The target is a GCN5-related N-acetyltransferase from Cyanophyceae.

Target sequence: MVLTYQELFPHQDFSHLDSTVQQYLSSDTPLWWVKEEGENNKGGENAPPIACLWAGNAIDQISGNRHAHIFLLYVVPEHRRWGIGKALMHHLENWAGQRGDRQIGLQVFASNAPALNLYQQLGYQTQSLWMVKPLS

Starting minibinder sequence: SLRIYSYMLRLSRETDGNGRRYLVVTITVPKKYPDVDESDFDPLLSFFRKWAKKNGEEVLFIIIFEN

A model of the two together, with the target as the first chain:
């Protein structure tokens, strides 16, 4: 039983602030965390995480339906391989599908070719473009 | 081999009595992951601090280990 952080933070009074903002983030947001397993450390004790995917909720402005939205997909540089990102995306897609989402949204810089390649292989399609004109 | 851990984050924004704005990040760690400790989340804390700073907010990072 581990109560360390709960014990440290139960004294923090967020109740008067939390009630107003709870609706903004009322649904939990999934986080998937990837570690390498060692033979003697099957539980991954002391192994640092090498990747994560964090997702939340957004509203499709066309349909008004809720759907999953990717906030963060990160793989440490020495483990950046197409397979880890794909595995995390599969977990997100399964979770979103099981709760009835009709789509998953994300934003990606056009210069991020590895991420674009991953998303295209997984069937993601461009919905809109954010465009800028430099003034210099 | 690789193991995927599944966590749930709760995000909220709070303002204290002095008008300071906070991004409150709460992570609940299920009992079935006995190998997880607080240092596992250091990279995530760093990400949230950068993100909140761009919005003029502080970060309050809470990790709850379920029993």
């Amino acid at each position: 039983m581990v109560l360390t952080y709960q014990e440290l933070f139960p004294h923090q009074d967020f109740s008067h602030l939390d009630s107003t903002v709870q609706q903004y983030l009322s649904s939990d947001t999934p986080l998937w965390w990837v570690k390498e397993e060692g033979e003697n450390n099957k539980g991954g004790e002391n192994a640092p995480p090498i990747a994560c995917l964090w997702a939340g909720n957004a509203i499709d402005q066309i349909s008004g339906n809720r759907h999953a939205h990717i906030f963060l997909l990160y793989v440490v540089p020495e483990h950046r391989r197409w397979g880890i990102g794909k595995a995390l995306m599969h977990h997100l897609e399964n979770w979103a599908g099981q709760r009835g989402d009709r789509q998953i949204g994300l934003q990606v810089f056009a210069s991020n070719a590895p991420a674009l390649n991953l998303y295209q292989q997984l069937g993601y399609q461009t919905q809109s473009l954010w465009m800028v004109k430099p003034l210099s | 081999s690789l193991r995927i851990y599944s966590y749930m984050l709760r995000l909220s924004r709070e303002t204290d009595g002095n008008g300071r704005r906070y991004l409150v990040v709460t992570i609940t760690v299920p009992k079935k992951y006995p190998d997880v400790d607080e240092s596992d989340f250091d990279p995530l804390l760093s990400f949230f601090r950068k993100w909140a700073k761009k919005n003029g907010e502080e970060v309050l990072f809470i990790i709850i280990f379920e029993n």

All complexes described here are computed models, and the binding outcomes drawn from them are predicted rather than measured.

The first binder mutant combines p.Leu11Ile and p.Asp40Phe. Leu11, on the binder's first strand, rests against target Leu25 and Trp54, while Asp40, on its helix, forms a salt bridge with target Lys35. Here the pair lowers predicted binding and is not kept. Ile11 retains both partners, and Phe40 lies against target Trp33 and Lys35. The lost charge pair is a plausible cause, although the substitutions are not separated.

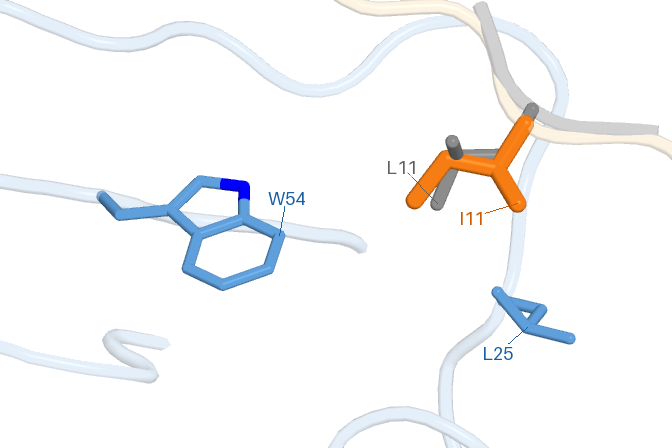
Binder p.Leu11Ile beside target Leu25 and Trp54, with the old side chain in gray, the new one in orange and target residues in blue. Dashes in these pictures mark polar contacts in a single prediction; the text counts only contacts that most of the models share.

The next mutant carries p.Arg13Trp and p.Glu14Lys on the first strand and p.Leu44Lys on the helix. Arg13 grazes target Leu25, Glu14 has no lasting partner, and Leu44 touches target Trp33. Grafting these onto the running best, still the starting design, loosens its modelled grip. Trp13 settles against target Leu25, and Lys44 stays on Trp33. A charge placed on this largely nonpolar surface may outweigh anything the tryptophan adds.

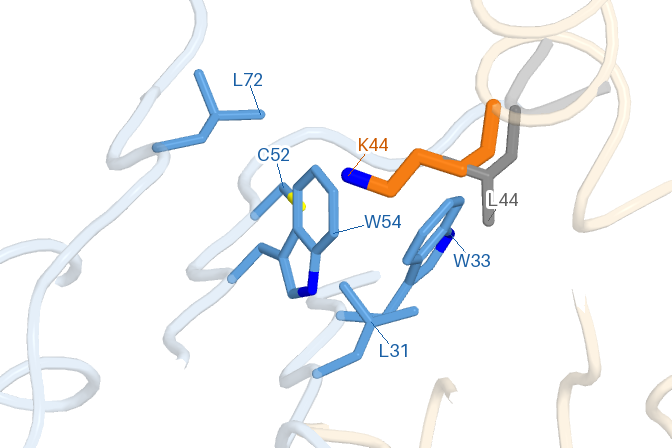
Binder p.Leu44Lys among target Leu31, Trp33, Cys52, Trp54 and Leu72.

Another mutant joins p.Leu9Gln, p.Val24Leu and p.Glu38Tyr. Leu9, on the first strand, hydrogen-bonds through its backbone to target Thr29 and contacts Leu31 and Trp54; binder Val24 (second strand) and Glu38 (helix) make no persistent target contact. This variant is predicted to bind less tightly than the running best. It cannot be placed reliably on the target, so its contacts are unknown. A polar amide replacing the nonpolar Leu9 is the likeliest cause, but is not tested alone.

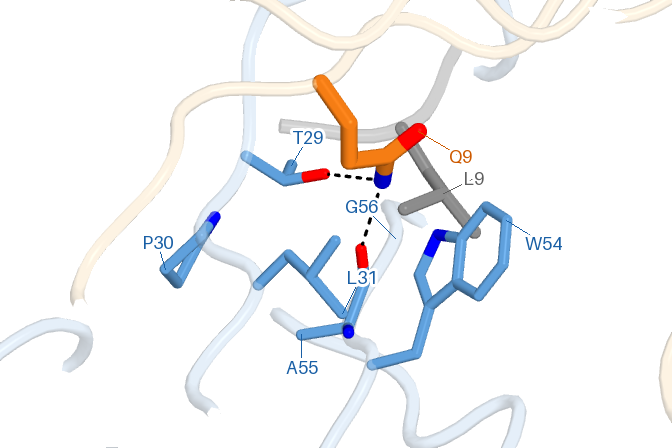
Binder p.Leu9Gln near target Thr29, Pro30, Leu31 and Trp54.

The substitutions p.Tyr5Gln and p.Pro43Ile come together. Tyr5, on the first strand, pairs its backbone with target Trp33 and leans on Lys35, whereas Pro43, in the binder's helix, has no stable partner. Here the pair raises predicted binding and gives a new running best. Gln5 keeps the backbone bond, and Ile43 reaches target Tyr74. Binder Arg10 also gains a hydrogen bond to the backbone of target Ser26, and binder Ile27 meets target Leu31. Replacing proline may steady the helix while adding nonpolar surface, though neither substitution can be credited alone.

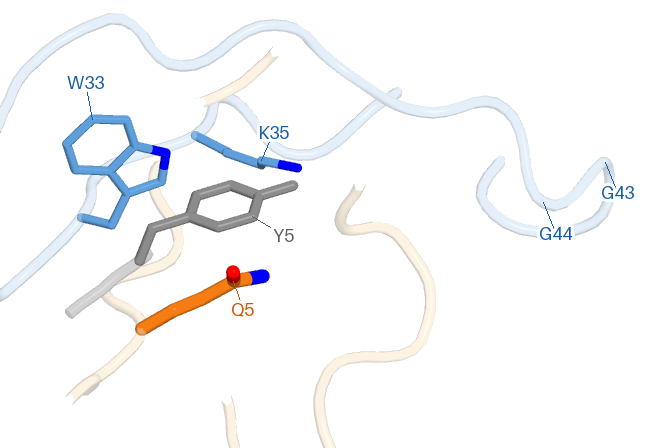
Binder p.Tyr5Gln beside target Trp33 and Lys35.

At the binder's amino terminus, p.Ser1Val replaces a serine that bonds to target Glu37 both backbone to backbone and through a further hydrogen bond. Grafting it onto the running best leaves the modelled grip about unchanged, and serine stays. Valine preserves only the backbone pairing, suggesting that the other bond contributes little.

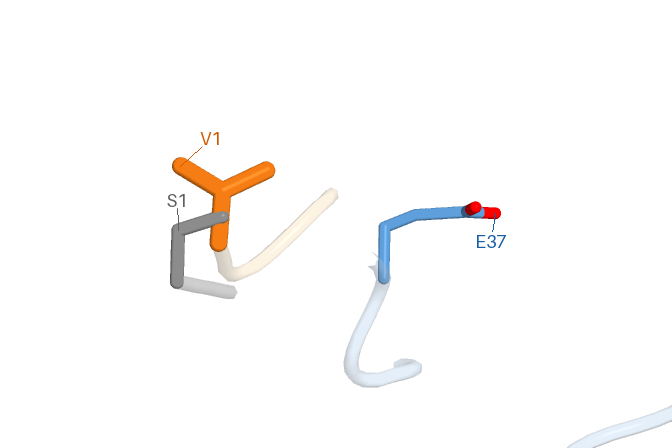
Binder p.Ser1Val next to target Glu37.

On the first strand, p.Arg10Leu removes an arginine that forms a salt bridge with target Asp28, lies against Ser26 and hydrogen-bonds to that serine's backbone. The mutant is predicted to bind far less tightly than the running best. Leu10 touches target Ser26 and Ser27 but makes neither polar interaction. This polar, acidic loop appears to call for a positively charged hydrogen-bond donor.

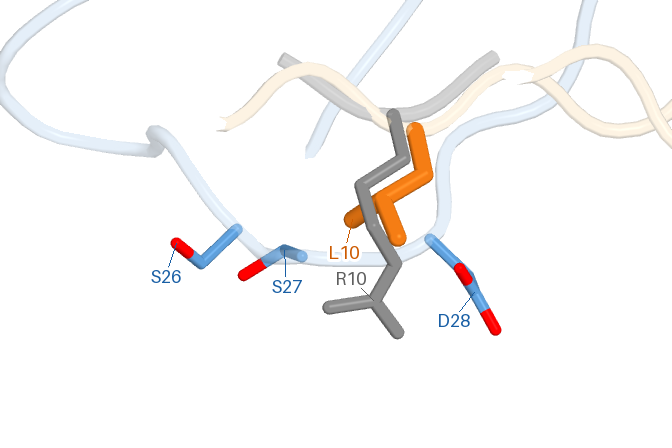
Binder p.Arg10Leu alongside target Ser26, Ser27 and Asp28.

Earlier on the same strand, p.Arg3Leu alters a residue that pairs with the backbone of target Lys35 and rests on Glu37. Here the substitution lowers computed binding. Leu3 keeps both contacts and binder Lys50 gains target Phe14, but binder Ile27 and Asp40 part from target Leu31 and Pro49, respectively. The local contacts do not explain the decline; arginine may simply suit the acidic neighborhood better.

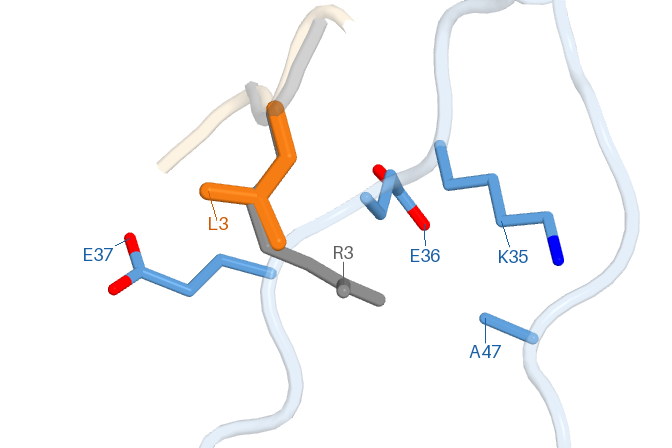
Binder p.Arg3Leu near target Lys35, Glu36 and Glu37.

The substitution p.Leu11Phe enlarges a strand residue that, in the running best, contacts target Val21 and Trp54 and pairs with the backbone of Ser26. Introducing it greatly loosens the predicted grip. Phe11 meets target Leu25, Thr29 and Trp54 but lacks the backbone bond, while binder Arg10 loses target Ser26 and binder Ile27 loses target Leu31. The ring is probably too bulky for this site and displaces the neighboring stretch of strand.

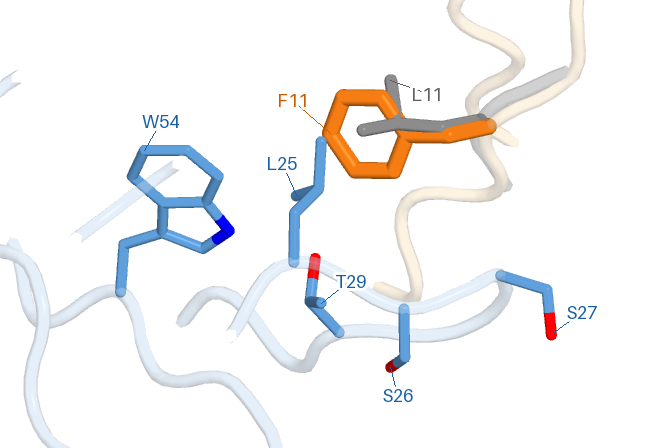
Binder p.Leu11Phe among target Leu25, Ser26, Thr29 and Trp54.

In the helix, p.Asp40Met replaces an aspartate that now pairs its charge with target Lys35, hydrogen-bonds to Asn46 and touches Pro49. This mutant is expected to bind less tightly than the running best. Met40 lies against target Trp33, Lys35 and Pro49 without either polar interaction. Nonpolar contact seems a poor exchange for the carboxylate, consistent with the earlier mutant containing Phe40.

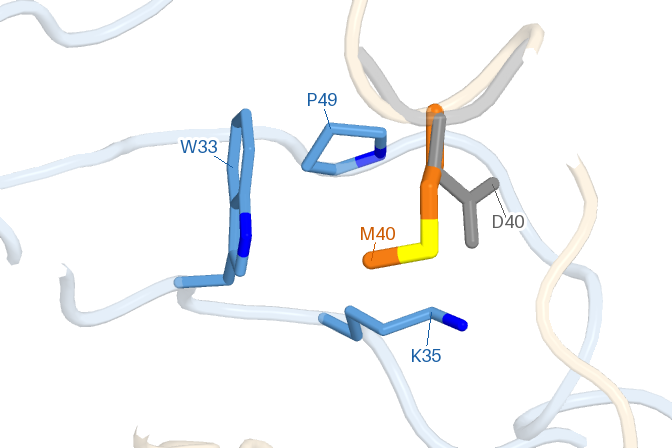
Binder p.Asp40Met beside target Trp33, Lys35 and Pro49.

With p.Ile4Ser, the change falls on a first-strand side chain seated against target Trp32 and His91. Here the substitution sharply lowers predicted binding. No dependable arrangement of the complex emerges. Serine is presumably too small and polar to cover these rings, which points to Ile4 as a hydrophobic anchor.

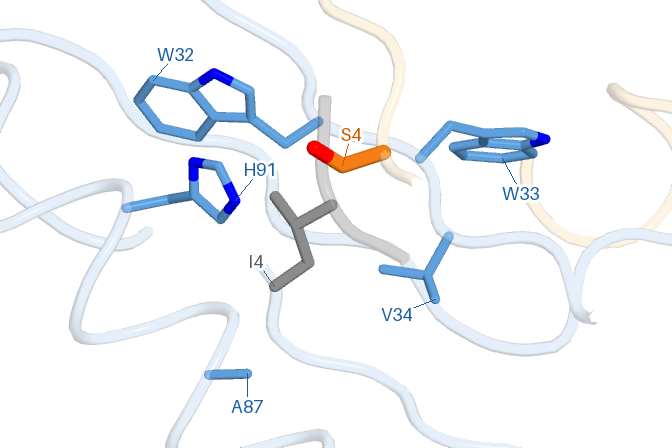
Binder p.Ile4Ser near target Trp32, Val34, Ala87 and His91.

Midway along the strand, p.Tyr7Leu replaces a tyrosine that pairs with the backbone of target Leu31 and lies across Leu31 and Trp33. Grafting it onto the running best improves the modelled grip, and it is carried forward. Leu7 keeps the same contacts, while binder Gln5 gains packing and another hydrogen bond with target Trp33, and binder Asp35 forms a salt bridge with target Lys35. The smaller side chain may let its neighbors settle more closely around the tryptophan.

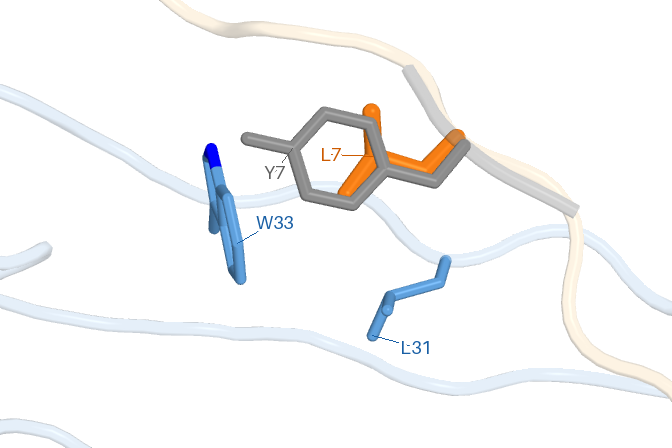
Binder p.Tyr7Leu beside target Leu31 and Trp33.

The reversion p.Gln5Tyr removes the glutamine that rests on and hydrogen-bonds to target Trp33. This variant is predicted to bind less tightly than the running best. Tyr5 keeps the backbone pairing and touches target Trp33 and Lys35, but the additional hydrogen bond disappears, as do the salt bridge from binder Asp35 and the contact of binder Val36 with target Trp33. With leucine at binder position 7, the ring may crowd this site.

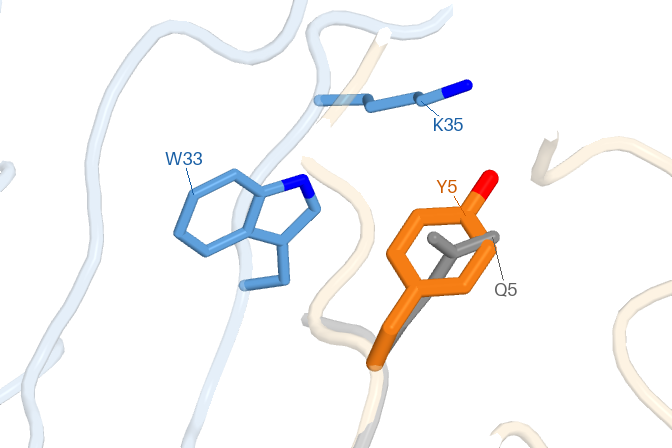
Binder p.Gln5Tyr next to target Trp33 and Lys35.

A further mutant combines p.Gln5Tyr with p.Leu7Gly and p.Lys54Arg. Gln5 and Leu7 both contact target Trp33, Leu7 also touches target Leu31, and Lys54, on the binder's helix, forms a salt bridge with target Asp13. Here the combination raises predicted binding, and all three substitutions enter the running best. Tyr5 lies on target Trp33 and Lys35, Gly7 keeps only its backbone bond, and Arg54 rests on target Phe14. Binder Val29 and Asp40 gain packing and a hydrogen bond, respectively, with target Trp33, although binder Ser6 loses a hydrogen bond to target Trp32 and binder Asp35 its salt bridge. Since Tyr5 alone is unfavorable, glycine may make room for it, but a contribution from Arg54 cannot be excluded.

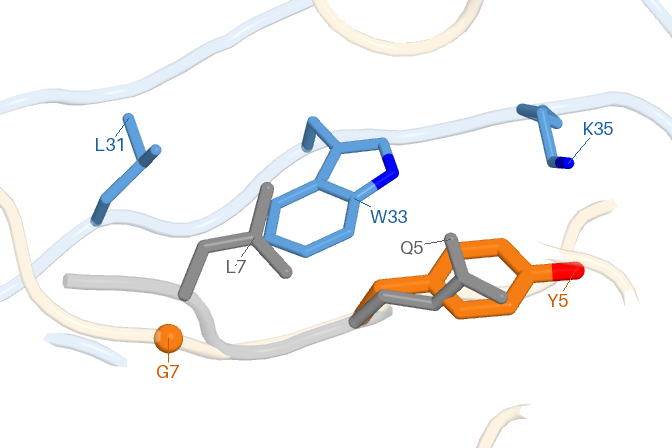
Binder p.Gln5Tyr and p.Leu7Gly with target Leu31, Trp33 and Lys35.

The substitution p.Met8Trp enlarges a first-strand residue lying over target Asp28, Thr29 and Pro30. Adding it to the running best leaves the computed grip much the same, so methionine remains. Trp8 keeps these partners and reaches target Trp95, but binder Leu9 and Ile27 lose target Leu31, and binder Val29 loses target Trp33. The gain and the losses may cancel.

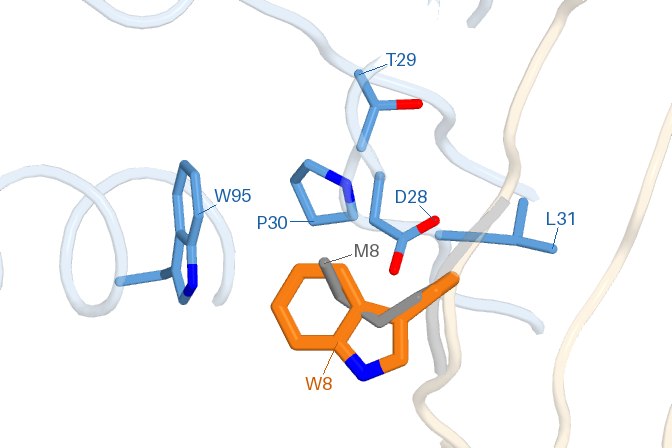
Binder p.Met8Trp near target Asp28, Thr29, Pro30 and Trp95.

Next, p.Tyr5Gln is paired with p.Phe41Trp. Tyr5 touches target Trp33 and Lys35, and Phe41, on the binder's helix, touches target Leu31 and Trp33. The mutant is expected to bind less tightly than the running best. Gln5 regains its extra hydrogen bond and Trp41 keeps both partners, while binder Arg3 forms a salt bridge with target Glu37. However, binder Asp40 leaves target Trp33, and binder Asp35 loses a backbone hydrogen bond to target Lys35. Either Trp41 is too large or glutamine suits the Gly7 background less well; both are possible.

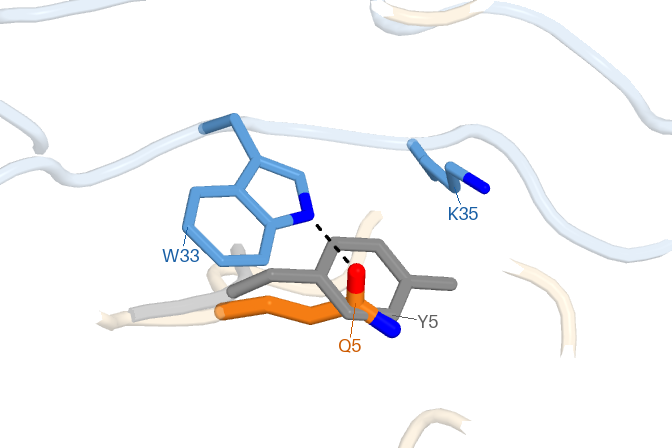
Binder p.Tyr5Gln alongside target Trp33 and Lys35.

Another pair is p.Met8His and p.Ile27Trp. Met8 covers target Asp28, Thr29 and Pro30, and Ile27 reaches target Leu31 from the binder's second strand. Here the pair lowers predicted binding. His8 only brushes the target, whereas Trp27 spans target Leu31 and Trp33. Binder Leu2 and Leu44 gain contacts, but binder Phe41 loses target Trp33 and binder Arg54 loses target Phe14. Poorer coverage by histidine, crowding by tryptophan, or both could be responsible.

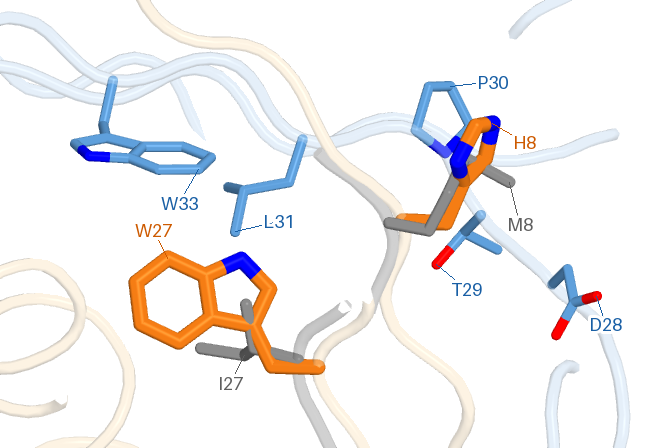
Binder p.Met8His and p.Ile27Trp with target Asp28, Thr29, Pro30, Leu31 and Trp33.

The best design of the series differs from the start by p.Tyr7Gly, p.Pro43Ile and p.Lys54Arg. Its interface is modelled with confidence, and its predicted binding is far better than that of the starting design.

Final minibinder sequence: SLRIYSGMLRLSRETDGNGRRYLVVTITVPKKYPDVDESDFDILLSFFRKWAKRNGEEVLFIIIFEN

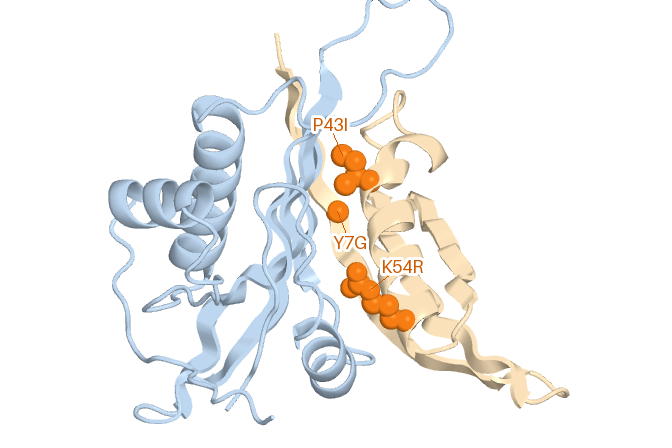
The final complex, with the target in pale blue, the binder in pale orange and the side chains that differ from the start as orange spheres.

Against this target, the predictions favor a binder strand whose odd positions from 1 to 11 pair backbone to backbone with target Glu37, Lys35, Trp33, Leu31, Thr29 and Ser26. The clearest side-chain preferences are hydrophobic Ile4 against target Trp32 and His91, positively charged Arg10 at target Asp28, and aliphatic Leu11 against target Val21 and Trp54. Binder Arg3 is preferred to leucine, and position 9 probably needs to stay nonpolar, whereas position 1 tolerates valine and position 8 tryptophan. Positions 5 and 7 appear to share limited space around target Trp33: glutamine suits Leu7, while tyrosine accompanies Gly7 in the best design.

On the binder's helix, the models favor acidic Asp40 opposite target Lys35. In the best design, binder Ile43, Leu44, Phe47, Phe48 and Trp51 together cover a largely nonpolar surface that includes target Leu17, Cys52, Trp54 and Tyr74, although their individual contributions are not isolated. The predictions argue against polar residues at the hydrophobic anchors, nonpolar replacements for binder Arg10 or Asp40, and aromatic bulk at binder positions 7 and 11.